The target is a glyoxalase/bleomycin resistance protein/dioxygenase from Pseudomonadota.

Target sequence: MQEQHAQTAGADHIGLTVGDLEQSRRFFVECLGWQVIGGVPAYPAVFVSDGTVGLSLWEVDKSATPVAFDRRKNIGLHHLALKVPDASTLQSVYARVSTWPGVQTEFAPEPVAAGGSRMHCMVREPGGTRLEFVCTLTD

Starting minibinder sequence: SRKRELARRLVDRMIAKLKADGDFSFDAFSKLYVKYKAEFGLDDEVIDYIVEMLQNEMFSDFSRNPKNSPFAKAAALERQ

All structures and outcomes here are computed predictions, untested by experiment.

The first design carries F62S, and computed binding goes down. In the starting binder, which serves as the reference, F62 on helix 3 rests against target Q35, I37 and S49. With serine there, the binder cannot be placed reliably, which suggests that a small polar group cannot stand in for the ring.

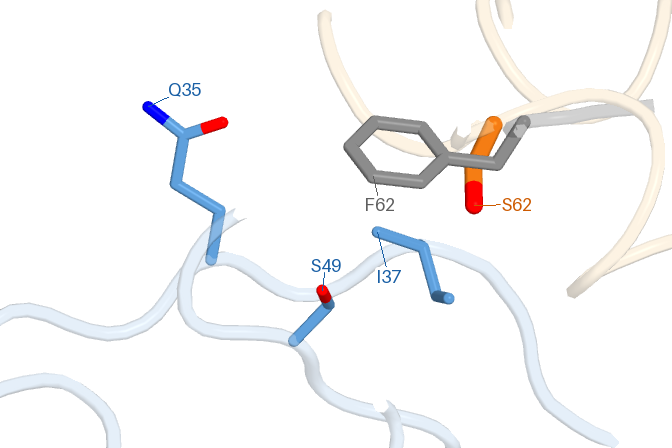
F62S beside target Q35, I37 and S49, with the old side chain in gray, the new one in orange and target residues in blue. These views use one predicted model apiece and draw its polar contacts as dashes; the discussion ignores those that don't recur across predictions.

With F26S+D44Q, the modelled interface improves. On helix 2, S26 keeps the phenylalanine's contact with target P41 but gives up G38, while Q44 on helix 3 grazes target Y43. Elsewhere, binder I47 and D48 gain packing and a hydrogen bond, respectively, with Y43. Binder V51 reaches target V40, and binder F29 leaves P41. Helix 3 may be seated better, though neither substitution can be credited alone. This design becomes the reference.

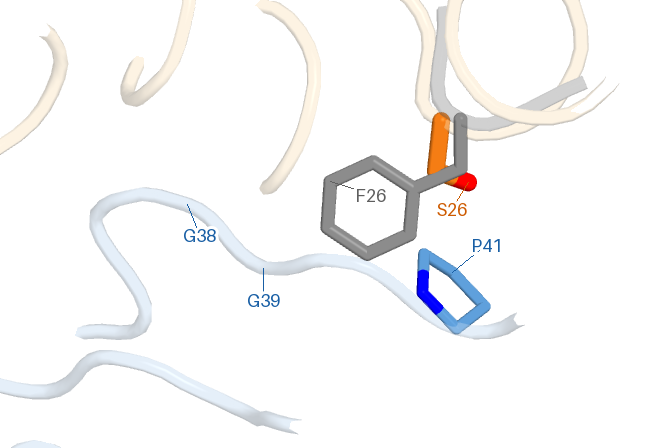
F26S with target G38, G39 and P41.

D48I+Q55F is strongly disfavored by the calculation. In the reference, binder D48 hydrogen-bonds to target Y43, and binder Q55 lies against target F47 and W58 while hydrogen-bonding to S56. Neither hydrophobic replacement can form those bonds, a plausible reason why no dependable binding mode emerges.

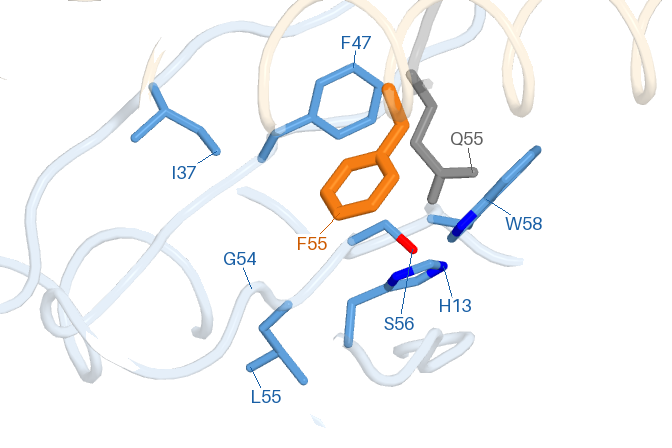
Q55F among target residues including F47, S56 and W58.

Predicted affinity is far lower for M58S. Binder M58, on helix 3, covers target G38, G39 and F47, and serine leaves the binder's placement uncertain. Glycines expose the backbone of a strand, and a long, flexible, nonpolar side chain probably fills the space above them as serine cannot.

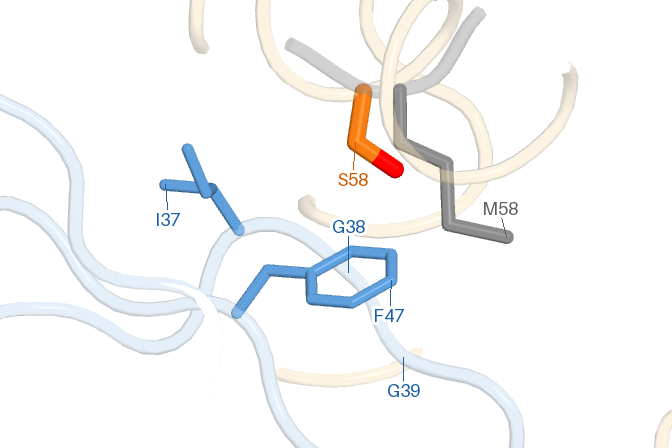
M58S with target I37, G38, G39 and F47.

S63R is predicted to improve binding. Binder S63 on helix 3 has no lasting partner, whereas arginine forms a salt bridge with target D12 and hydrogen-bonds to the backbone of D12 and T52. Its length and positive charge appear to bring these target loops within reach. The substitution joins the reference.

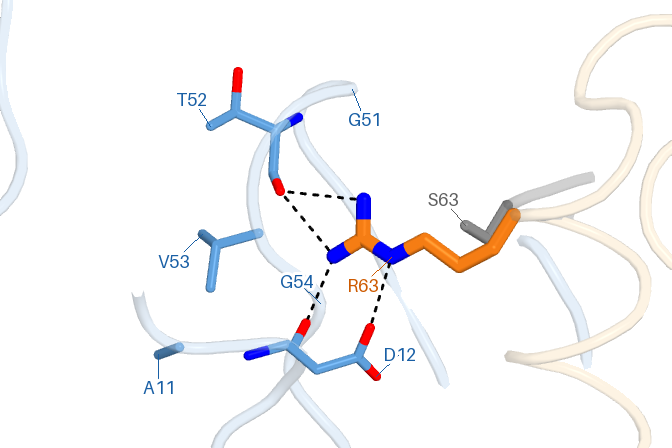
S63R near target D12, T52 and their neighbors.

When R63V follows, computed binding goes down. Valine only brushes target D12, and both the salt bridge and the backbone hydrogen bonds disappear. This supports the idea that the site rewards long, polar side chains, and R63 stays.

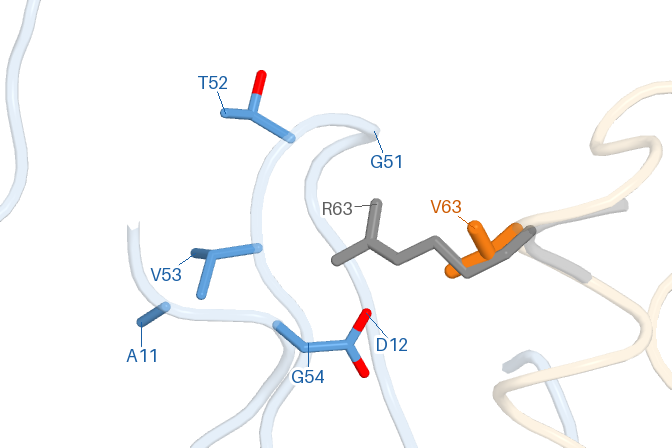
R63V near target D12, T52 and their neighbors.

The calculation favors F29V+R79Q. On helix 2, F29 presses against target V40, whereas valine only skims G39 and V40. However, binder S30 gains a hydrogen bond to the backbone of target A42, and binder Y33 gains target Y43, so the smaller residue may let the helix settle. On helix 4, Q79 lightly meets target R25. R79 had no stable contact in the reference, but removing its charge could ease repulsion from R25. The two effects cannot be separated, and both substitutions enter the reference.

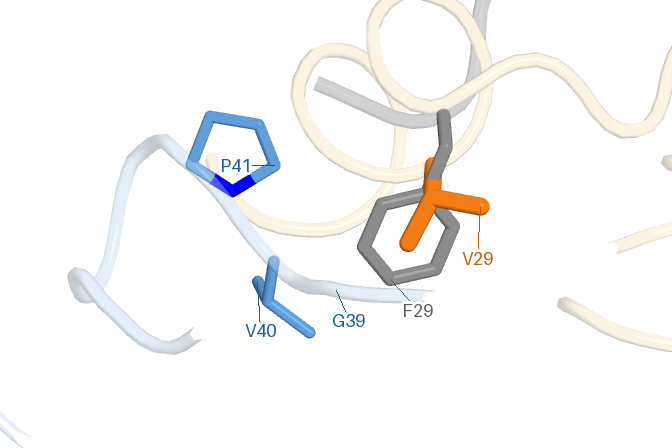
F29V with target G39, V40 and P41.

The modelled interface deteriorates with S26F+F59M. The restored binder F26 touches target V36, G38 and G39 as well as P41. On helix 3, M59 keeps the ring's contacts with target H13, I37 and G54 and adds S56, but loses F47 and L55. That loss may outweigh the added packing, or bulk at position 26 may itself be a burden.

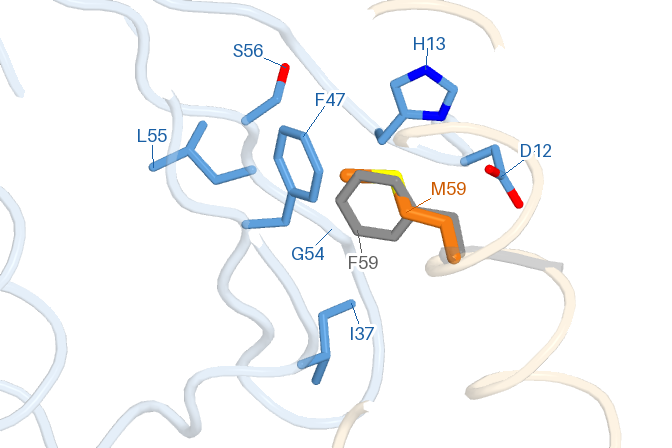
F59M among target H13, I37, F47, G54, L55 and S56.

I47W+A75F leaves predicted affinity about the same. Tryptophan on helix 3 makes only glancing contact with target Y43, where isoleucine was packed. On helix 4, F75 extends the alanine's contact with target V36 to G38 and G39. A loss and a gain may cancel, or neither may matter much. The reference is unchanged.

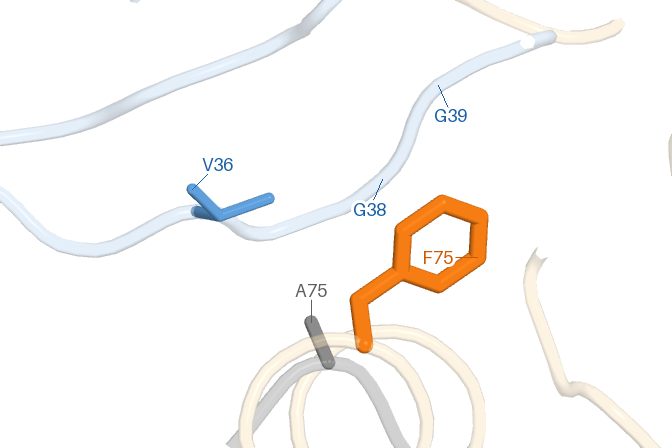
A75F with target V36, G38 and G39.

Computed binding holds steady with L77A. Neither leucine nor alanine at this helix 4 position has a persistent target contact, so the side chain seems to contribute little to the interface. The substitution is not carried forward.

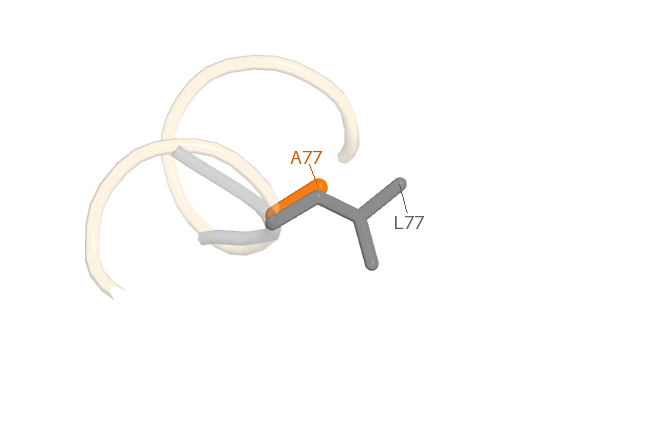
L77A, with no target residue near enough to be drawn.

F59V is predicted to impair binding. The binder's ring spans target H13, I37, F47, G54 and L55, while valine scarcely reaches D12, H13 and I37. Binder Q55 picks up target W58, evidently without making up the difference. Hydrophobic character alone seems insufficient here, and a broad side chain is probably needed to lie across the strands.

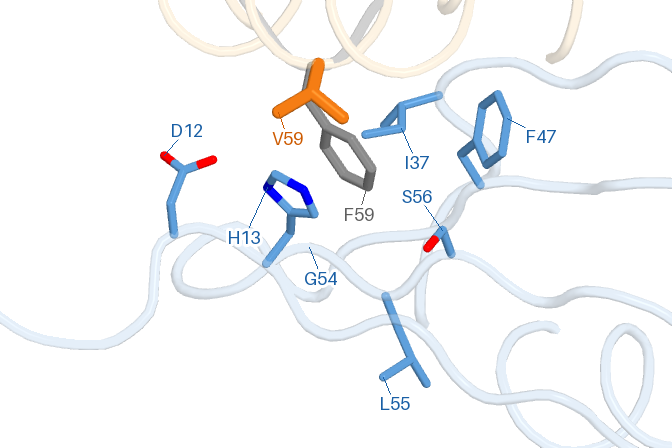
F59V among target D12, H13, I37, F47, G54 and L55.

For D48Y+R63K, predicted affinity is lower. Binder Y48 trades a hydrogen bond to target Y43 for packing. K63 preserves the salt bridge to target D12 but loses the backbone bonds to D12 and T52, which suit arginine's wider array of hydrogen-bond donors. Binder Y33 and I47 also lose Y43, and binder V51 loses target V40, although binder Q55 and F59 gain target W58 and S56, respectively. Either substitution could be responsible.

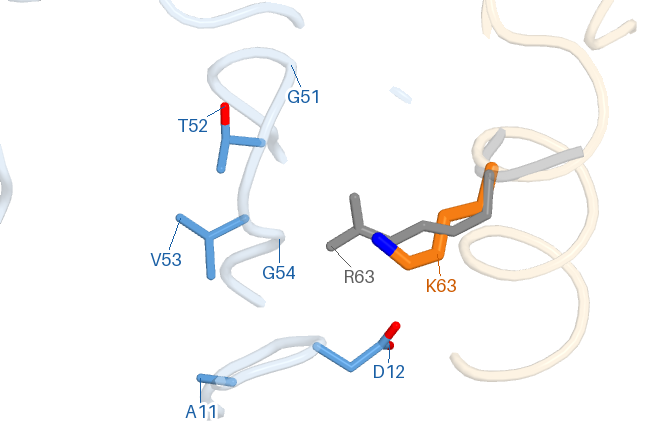
R63K near target D12, T52 and their neighbors.

The calculation is largely indifferent to F62Y+A72F. Binder Y62 retains target I37 and S49 but loses Q35, which F72 on helix 4 now touches in addition to I37. The same target residues remain covered, which may explain the even result. Neither substitution is kept.

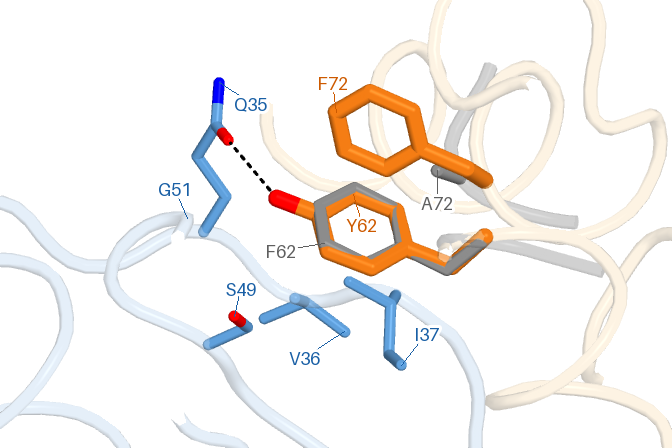
F62Y+A72F with target Q35, I37 and S49.

With I47M+V51L, the modelled interface deteriorates. Both positions lie on helix 3: M47 loses the contact with target Y43, while L51 meets target V40, Y43 and W58 just as valine does. Around them, binder Y33 and D48 lose their hold on Y43, and binder L54 loses V40. The longer leucine may be pushing its neighbors away from the target, though this pair alone cannot establish that.

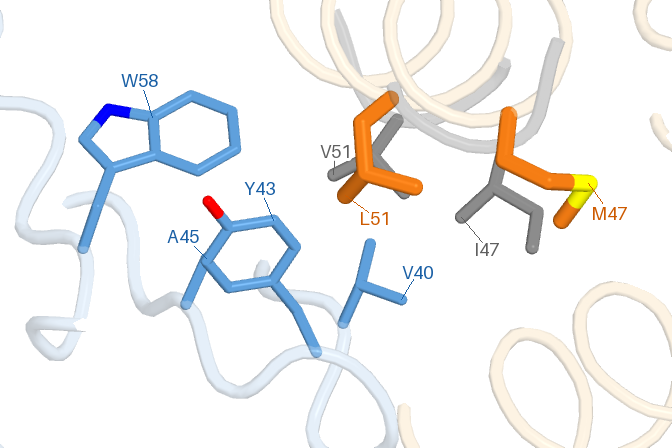
I47M+V51L with target V40, Y43, A45 and W58.

D27E makes no appreciable difference to computed binding. It lengthens an acidic side chain on helix 2, and neither version steadily engages the target. The reference keeps D27.

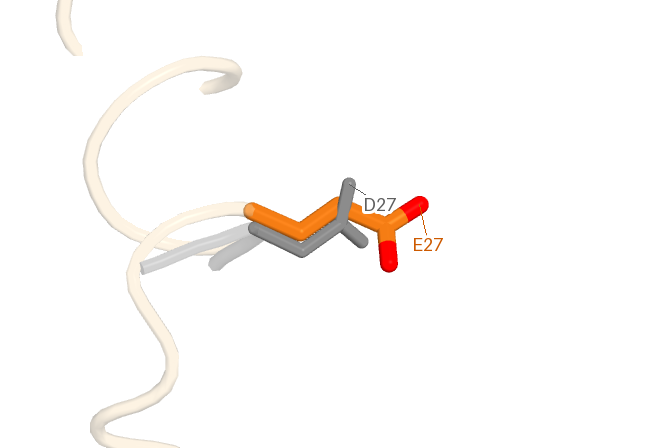
D27E, with no target residue near enough to be drawn.

F62Q+R63K is disfavored by the calculation. Binder Q62 holds on to target I37 but loses Q35 and S49, and K63 again keeps the salt bridge to target D12 without the backbone hydrogen bonds. Both lysine designs fare worse, consistent with charge being only part of arginine's contribution, but each has a second substitution that could account for the result.

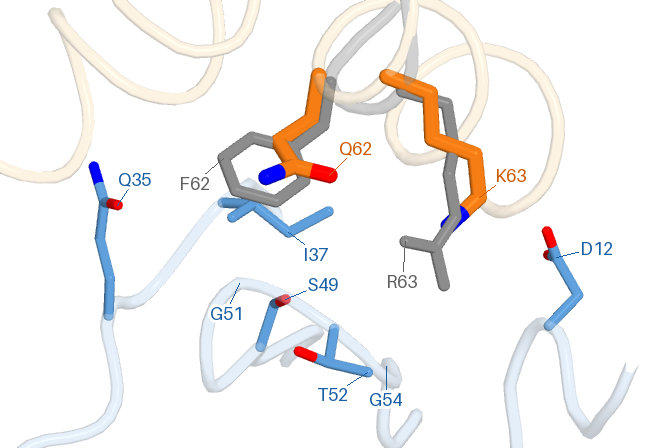
F62Q+R63K with target D12, Q35, I37, S49 and T52.

Predicted affinity is essentially unchanged by Y33F+E52Q. On helix 2, F33 contacts target V40, A42 and Y43 as tyrosine does, suggesting that the ring matters more than its hydroxyl. On helix 3, Q52 gives up only a faint contact with target W58. The reference stands.

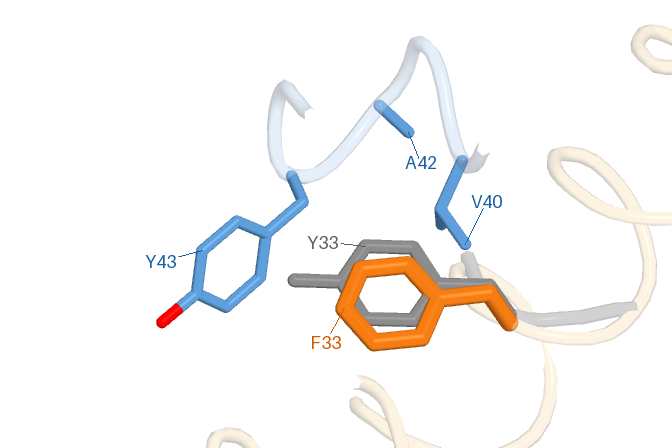
Y33F with target V40, A42 and Y43.

I47M on its own leaves computed binding about level and is not adopted. Methionine loosens the binder's contact with target Y43 at little apparent cost. This points to V51L, alone or in combination with M47, as the likely cause of the decline with I47M+V51L.

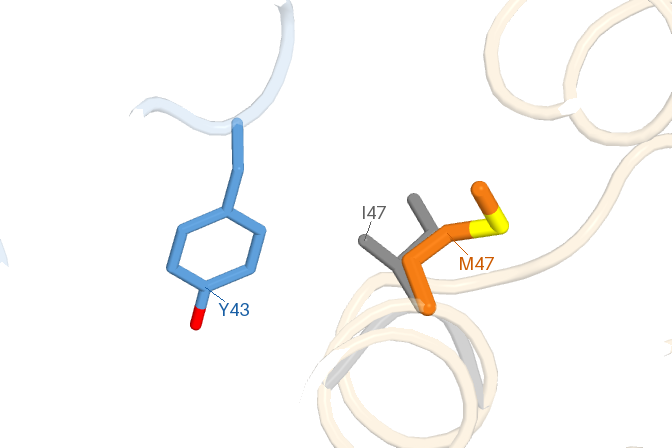
I47M beside target Y43.

The best design overall is the reference carrying F26S+F29V+D44Q+S63R+R79Q. Its predicted affinity is far higher than that of the starting binder, and its interface is modelled with confidence.

Final sequence: SRKRELARRLVDRMIAKLKADGDFSSDAVSKLYVKYKAEFGLDQEVIDYIVEMLQNEMFSDFRRNPKNSPFAKAAALEQQ

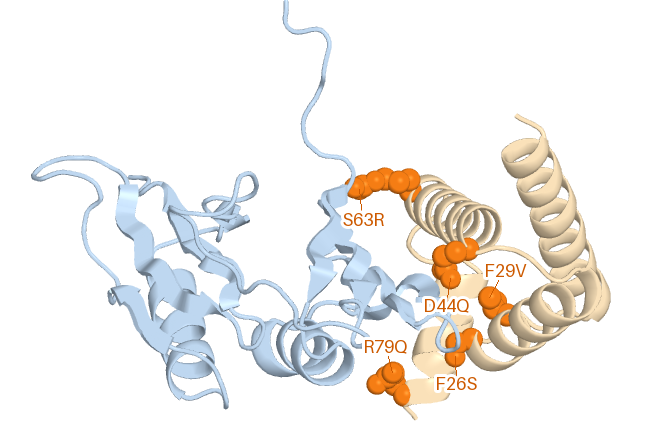
The whole final complex, with the target in pale blue, the binder in pale orange and side chains that differ from the start as orange spheres.

Against this target, the predictions favor a binder whose helix 3 lays large nonpolar side chains across the strands: M58 over target G38, G39 and F47, F59 over the patch around target I37 and F47, and an aromatic ring at position 62 against target I37 and S49. Polar contacts flank this core in the favored design, with binder D48 bonding to target Y43, binder Q55 to target S56, and binder R63 to both the charge of target D12 and the nearby backbone.

Near target V40 to Y43, the calculation prefers modest side chains at binder positions 26, 29 and 51 and accepts either tyrosine or phenylalanine at 33. It also favors neutral glutamines at binder positions 44 and 79, although all these preferences rest on paired substitutions. The predictions argue against shrinking binder positions 58, 59 or 62, giving up arginine at 63, replacing the hydrogen-bonding pair at 48 and 55 with hydrophobic residues, or enlarging position 51.